Supplementary Note: Sequence Variants of a Nanobody Directed at a DUF1330 Domain-Containing Protein

The target was a DUF1330 domain-containing protein from Phycisphaerales, of which the sequence shown may be one domain.

Target sequence: MTQSRFELLVGLHVTDQDVYATYRKMMMPILEKYKGSFTYDFAVDQNFTSGAEHPINRLFVITFPDEQGRSQFFNDPDYKQVREKWFNPAVAGATIISSWITT

Starting nanobody: QVQLQESGGGLVQAGDSLRLSCTTSGSISSIAAMGWFRQAPGEEREFGASISKGGRTNYADSVKGRFTISRDNAKNTVYLQMNSLKAEDTAVYYCAAARFFTNVYAEDYDYWGQGTQVTVSS

Modelled complex:
Amino acid sequence: MTQSRFELLVGLHVTDQDVYATYRKMMMPILEKYKGSFTYDFAVDQNFTSGAEHPINRLFVITFPDEQGRSQFFNDPDYKQVREKWFNPAVAGATIISSWITT
Amino acid sequence: QVQLQESGGGLVQAGDSLRLSCTTSGSISSIAAMGWFRQAPGEEREFGASISKGGRTNYADSVKGRFTISRDNAKNTVYLQMNSLKAEDTAVYYCAAARFFTNVYAEDYDYWGQGTQVTVSS
């Protein structure tokens, strides 16, 4: 079996850094349940050129075993509660810039 | 807080065109993207097309070149123009809305319509 991963590059406009930090803390155990992790995670100082319809001040790559693993994570009832309580109030924009499979 | 209503479904013959409409109401200022998904009997819901608030579009490979998504912001309505319809396009078509942009995945859409049936006879 190949050790491929499904990965997504995501740009966010985070408007409440403390609430977003709580989101990351609360979502991490759930992400790990589905074998997900962050492979890159950056604060972004400046957008020189962007196709996003909002500023991007946080840029990360999130990875899963496959596309189904991502779907299961996002459909997890505990994750949905964490997302509603901590992600939605802290983030004014989110864009999936690209996704790919890494082998 | 957001309601979606699809219309325009029906029975057509292969090769025909059909236009679906999806009207939004409620707290629509929070919507960053609209999409069309479809579900054939016994299958999972499949992405068809999406459009961002700024007009950026995405299409599934199976419909690219045949389907066009568009938006009329004054009417809070999103359209799906379906040309050169095939029997395999037969499905219930769902309109969906997302709070965040560039989502082709059904689980990223927060609000869903009840669906409109499209049947393409050969």

Residues were numbered sequentially along each chain. All structures, and all gains, losses and neutral results described here, were computed and not measured.

1. The variant with K53T + F100V + D108R was predicted to be a far weaker hit than the incumbent, here the starting nanobody, which was retained. In the incumbent, CDR2 Lys53 only grazed target Glu53. In CDR3, Phe100 lay against target Phe87, Asn88, Val91 and Ala92, and Asp108 formed a salt bridge with target Arg70. The variant could not be placed reliably. Arg108 probably repelled Arg70, since both are positively charged, but the three substitutions were not separated.

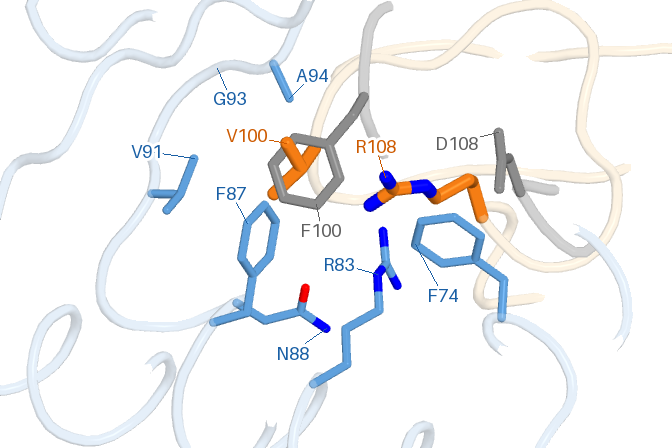
Close-up of F100V and D108R, with the old side chains gray, the new ones orange and target residues, including Arg83, Phe87 and Asn88, blue. Only one of the repeated predictions is pictured each time, with dashes for its possible hydrogen bonds; the description keeps to bonds found in a majority of the models.

2. The E107Y variant was likely to bind the target less avidly than the incumbent, which stayed unchanged. Glu107, in CDR3, had formed a salt bridge with target Arg70 and a hydrogen bond to target Ser71, and had rested against Ser71 and Phe74. No trustworthy pose was obtained for Tyr107. Tyrosine carries no negative charge, so loss of the pairing with Arg70 was a plausible cause.

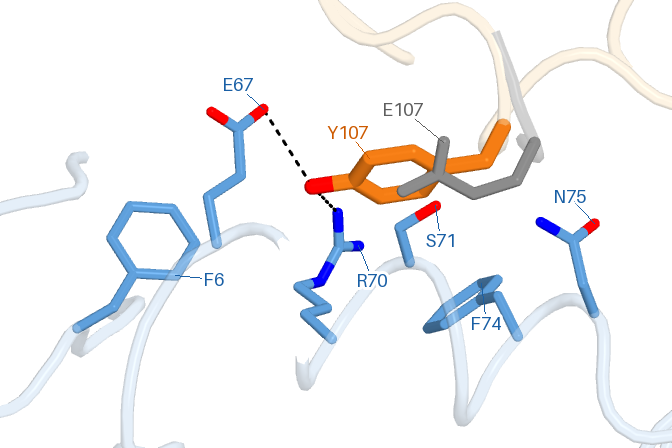
Close-up of E107Y with target residues including Arg70, Ser71 and Phe74.

3. R99N + E107S + D108N seemed to diminish predicted affinity severely, and the incumbent was kept. All three positions are in CDR3. Arg99 had paired with target Glu84 and touched Asn88, while Glu107 and Asp108 had both formed salt bridges with target Arg70; Glu107 also contacted Ser71 and Phe74. The interface of the variant was not resolved with confidence. Each substitution exchanged a charged side chain for a neutral one, which probably weakened the charge pairing, although their separate shares were unknown.

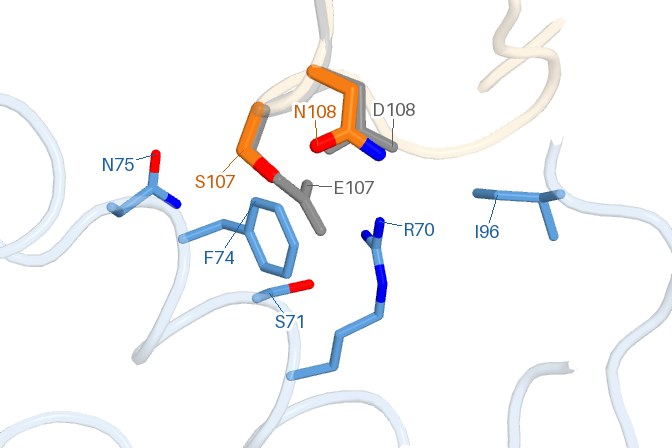
Close-up of E107S and D108N, with the variant laid onto the earlier design's pose, near target residues including Arg70, Ser71 and Phe74.

4. The variant with G54A was predicted to be a comparable hit to the incumbent, and the substitution was not carried forward. Gly54, in CDR2, had offered a backbone hydrogen bond to target Glu53. Ala54 kept that bond and added a small side-chain contact with the same residue. Because the bond came from the backbone, the extra methyl group probably mattered little.

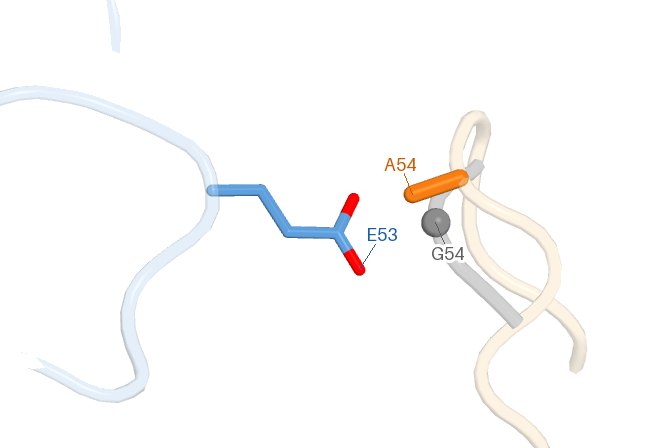
Close-up of G54A beside target Glu53.

5. The F100L + E107R + D108W variant was likely to bind the target far less avidly than the incumbent, which remained in place. Phe100 had covered target Phe87, Asn88, Val91 and Ala92, Glu107 had bridged to Arg70 and bonded to Ser71, and Asp108 had also paired with Arg70. None of the replacements was positioned reliably. Arg107 probably met Arg70 with like charge, but the trial did not apportion the loss among the three CDR3 substitutions.

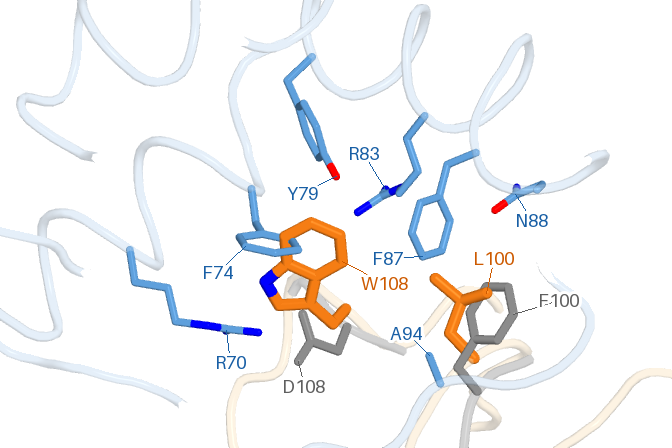
Close-up of F100L and D108W, with the variant laid onto the earlier design's pose, near target residues including Arg70, Phe74 and Phe87.

6. Y105E seemed to diminish predicted affinity greatly, and the incumbent was retained. Tyr105, in CDR3, had lain across target Glu67, Arg70 and Ile96. The model gave no dependable placement for Glu105. A likely reason was that the substitution removed an aromatic ring and put a negative charge near Glu67, which is also negative.

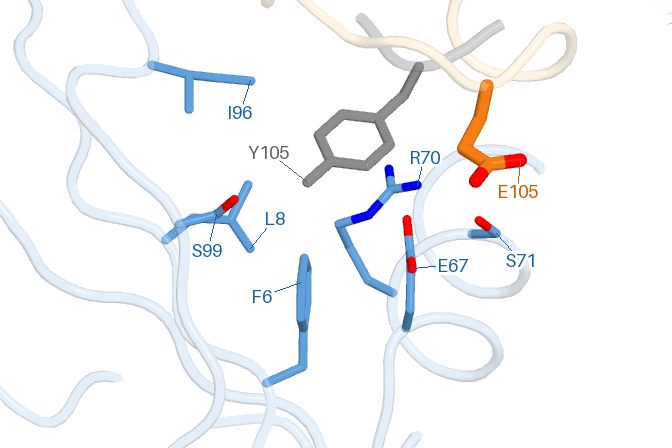
Close-up of Y105E with target residues including Glu67, Arg70 and Ile96.

7. The variant with R99N was predicted to be a weaker hit than the incumbent, which was unchanged. Arg99, at the start of CDR3, had formed a salt bridge with target Glu84 and touched Asn88. Asn99 had no confidently modelled contacts. Asparagine is uncharged, so losing the attraction to Glu84 may have contributed. The loss was smaller than when the same substitution was combined with E107S and D108N.

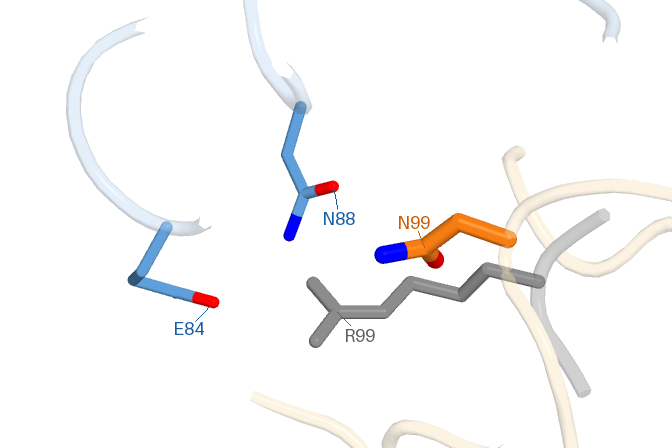
Close-up of R99N with target Glu84 and Asn88.

8. The T102W + Y105F + D108L variant was likely to bind the target more avidly than the incumbent, and all three substitutions were carried forward. Thr102 had made no steady contact, whereas Trp102 covered target Phe87, Ala94 and Ile96. Phe105 kept Arg70 and Ile96 and also reached Phe6, Leu8 and Ser99, though Glu67 was no longer touched. Leu108 gave up the salt bridge with Arg70 and rested on Phe74. Elsewhere in CDR3, Phe101 gained backbone pairing with Ile96, the Asn103 side chain bonded to the Ile96 backbone, and Glu107 reached Asn75; the Arg99 salt bridge with Glu84 was lost. The added nonpolar contact probably outweighed the lost charge pairs, but the gain belonged to the set.

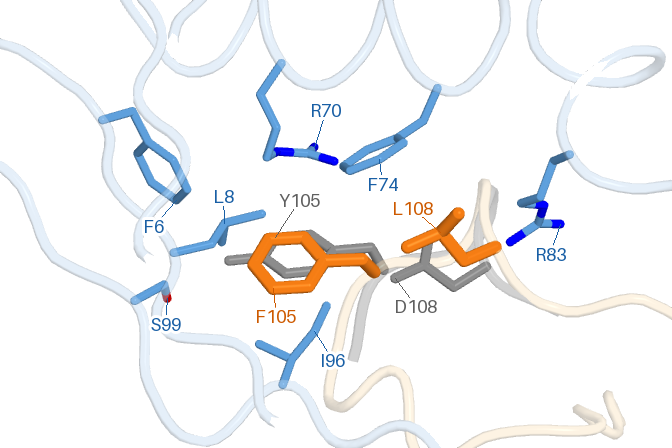
Close-up of Y105F and D108L with target residues including Phe6, Leu8, Phe74 and Ile96.

9. F101R + F105Y + D110Y seemed to diminish predicted affinity greatly, and the incumbent was kept. Arg101 retained the backbone pairing with target Ala94 and Ile96 and the contact with Thr95. Tyr105 kept most of the contacts of Phe105 and hydrogen-bonded to Ser99, while Tyr110, like Asp110, made only marginal contact. Glu107 lost its hydrogen bond to Ser71. These changes did not clearly account for so large a loss, and no single substitution could be blamed.

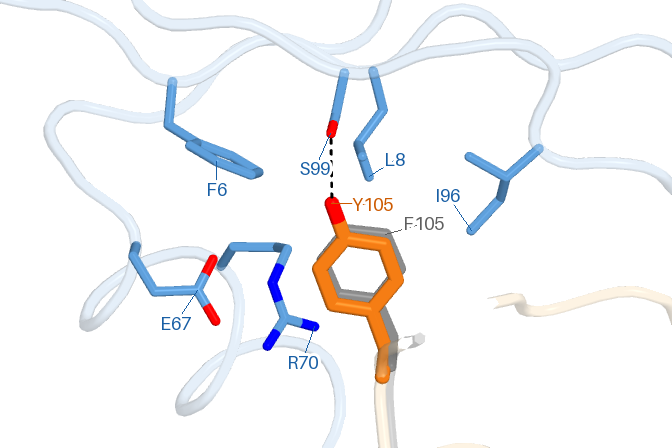
Close-up of F105Y with target residues including Phe6, Leu8, Arg70 and Ser99.

10. The variant with L108Y was predicted to be a far weaker hit than the incumbent, which stayed in place. Leu108 had rested on target Phe74; Tyr108 did so too and added Ile96. Nearby, however, Phe101 lost its backbone hydrogen bond with Ala94, and Phe100 moved off Gly93 and Ala94 toward Asn88. The bulkier, more polar tyrosine may have disturbed the loop.

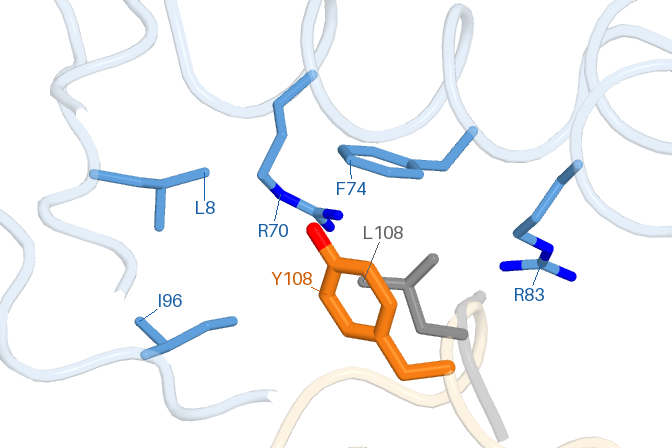
Close-up of L108Y with target residues including Phe74, Arg83 and Ile96.

11. The W102S variant was likely to bind the target less avidly than the incumbent, which was retained. Trp102 had covered target Phe87, Ala94 and Ile96, whereas Ser102 made no steady contact. Phe101 also lost its backbone hydrogen bond with Ala94. Serine is small and polar, so the loss of nonpolar contact was the likeliest cause.

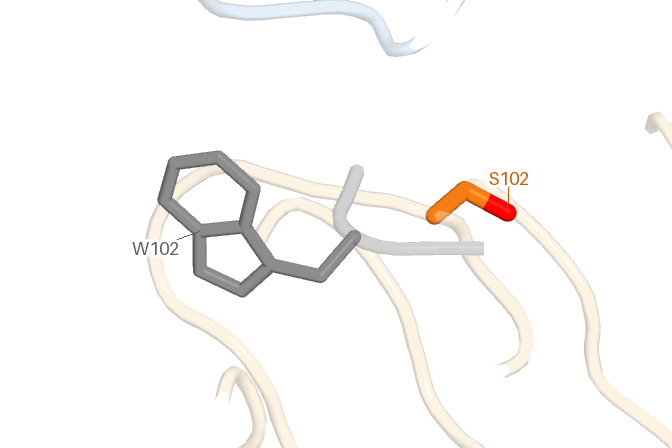
Close-up of W102S, with the old binder laid onto the new pose and no target residue close enough to be drawn.

12. G55D + N103T + L108K seemed to diminish predicted affinity greatly, and the incumbent was unchanged. Gly55, in CDR2, had only grazed target Glu53, and Asp55 made no steady contact. In CDR3, Asn103 had bonded to the Ile96 backbone, whereas Thr103 barely reached Ile96; Lys108 still rested on Phe74, as Leu108 had. Asp55 may have been repelled by the like charge of Glu53, but the substitutions were not tested apart.

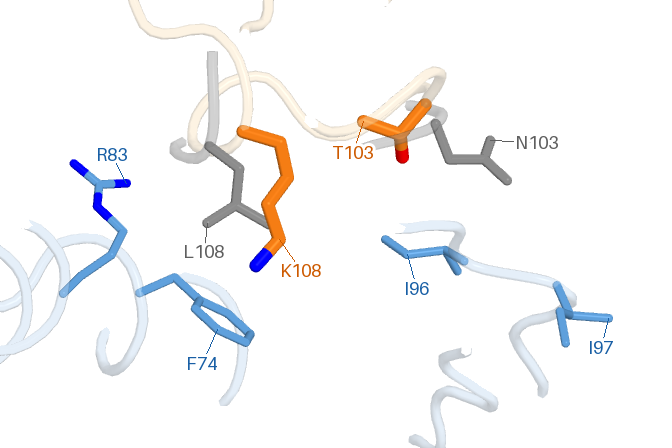
Close-up of N103T and L108K with target residues including Phe74, Arg83 and Ile96.

13. The variant with F101I was predicted to be a stronger hit than the incumbent, and the substitution was carried forward. Like Phe101, Ile101 kept the backbone hydrogen bonds with target Ala94 and Ile96 and the contact with Thr95. Leu108 additionally reached Arg83, while Asn103 lost its contacts with Ile96. This near-even exchange did not explain the improvement.

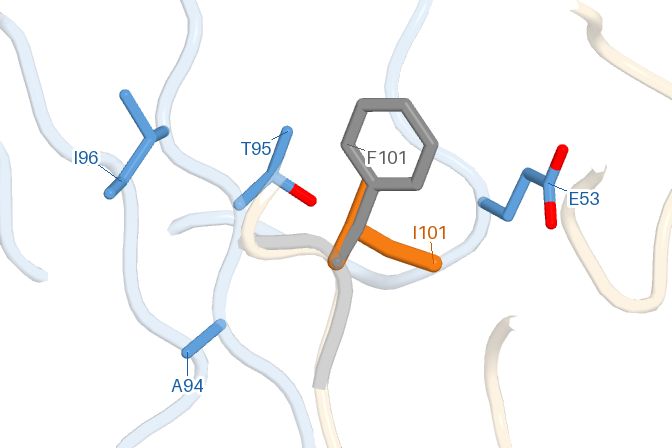
Close-up of F101I with target residues including Ala94, Thr95 and Ile96.

14. The I101F + W102M + E107G variant was likely to bind the target far less avidly than the incumbent, which was kept. Ile101 had paired with the target backbone at Ala94 and Ile96, Trp102 had covered Phe87, Ala94 and Ile96, and Glu107 had engaged Arg70, Ser71, Phe74 and Asn75. The replacements had no reliable pose. Glycine has no side chain with which to pair with Arg70, a probable but unisolated part of the loss.

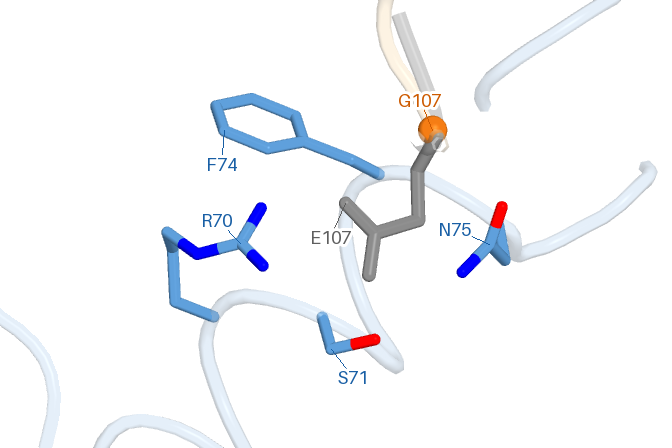
Close-up of E107G with target Arg70, Ser71, Phe74 and Asn75.

15. E107L seemed to diminish predicted affinity greatly, and the incumbent was retained. Glu107 had combined a salt bridge with target Arg70, a hydrogen bond to Ser71 and contacts with Phe74 and Asn75. Leu107 was not placed with confidence. Leucine can offer neither the charge nor the hydrogen bond, which probably explained the loss.

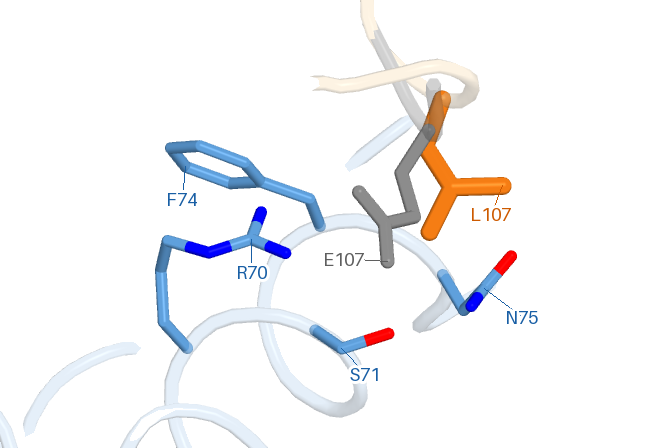
Close-up of E107L with target Arg70, Ser71, Phe74 and Asn75.

16. The variant with F105Y + E107D + L108D was predicted to be a far weaker hit than the incumbent, which was retained. Tyr105 bonded to target Ser99 but lost Leu8, Arg70 and Ile96. Asp107 kept the salt bridge with Arg70 and the bond to Ser71, and Asp108 also paired with Arg70 but left Phe74 and Arg83. Ile101 lost its backbone pairing with Ala94 and Ile96. Lost nonpolar contact probably outweighed the added polar contact, although the substitutions were not separated.

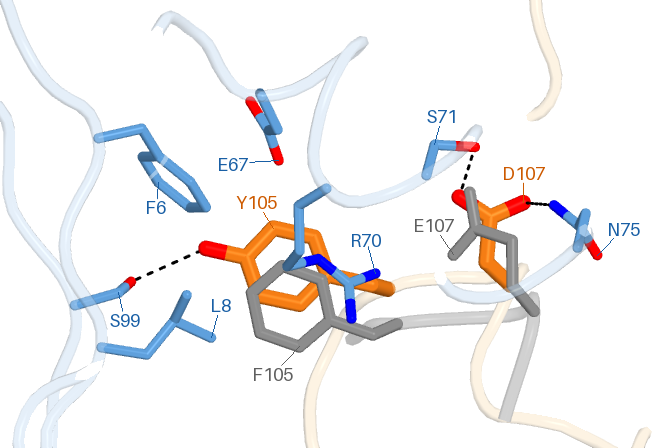
Close-up of F105Y and E107D with target residues including Phe6, Arg70, Ser71 and Ser99.

The best design overall was therefore the starting nanobody with F101I + T102W + Y105F + D108L, predicted to be a far stronger binder than the start.

Final nanobody: QVQLQESGGGLVQAGDSLRLSCTTSGSISSIAAMGWFRQAPGEEREFGASISKGGRTNYADSVKGRFTISRDNAKNTVYLQMNSLKAEDTAVYYCAAARFIWNVFAELYDYWGQGTQVTVSS

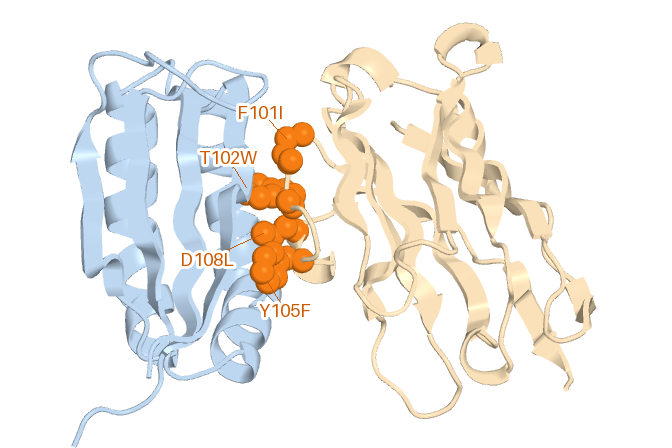
The whole final complex, with the target pale blue, the binder pale orange and the side chains that differ from the start shown as orange spheres.

For this target, the predictions favored a CDR3 that joined a nonpolar surface to one well-placed negative charge. Position 107 was the clearest: glutamate served Arg70 and Ser71, and tyrosine and leucine each lost alone. Position 102 favored tryptophan over serine against Phe87, Ala94 and Ile96. Position 105 favored an aromatic side chain; glutamate alone was strongly unfavorable, while the preference for phenylalanine over tyrosine rested on combined substitutions. At 108, leucine against Phe74 was favored over tyrosine, and polar or charged replacements fared badly only in combinations. Isoleucine was favored over phenylalanine at 101, where the backbone paired with Ala94 and Ile96.

Phe100 filled a nonpolar patch around Phe87, but its smaller replacements were never tested alone. Arg99 was worth keeping in the starting design, although its salt bridge with Glu84 was absent from the better designs. In CDR2, the backbone bond from position 54 to Glu53 tolerated alanine. The predictions advised against placing positive charge near Arg70 or removing Glu107, with the caution that the evidence on positive charge came only from combined substitutions.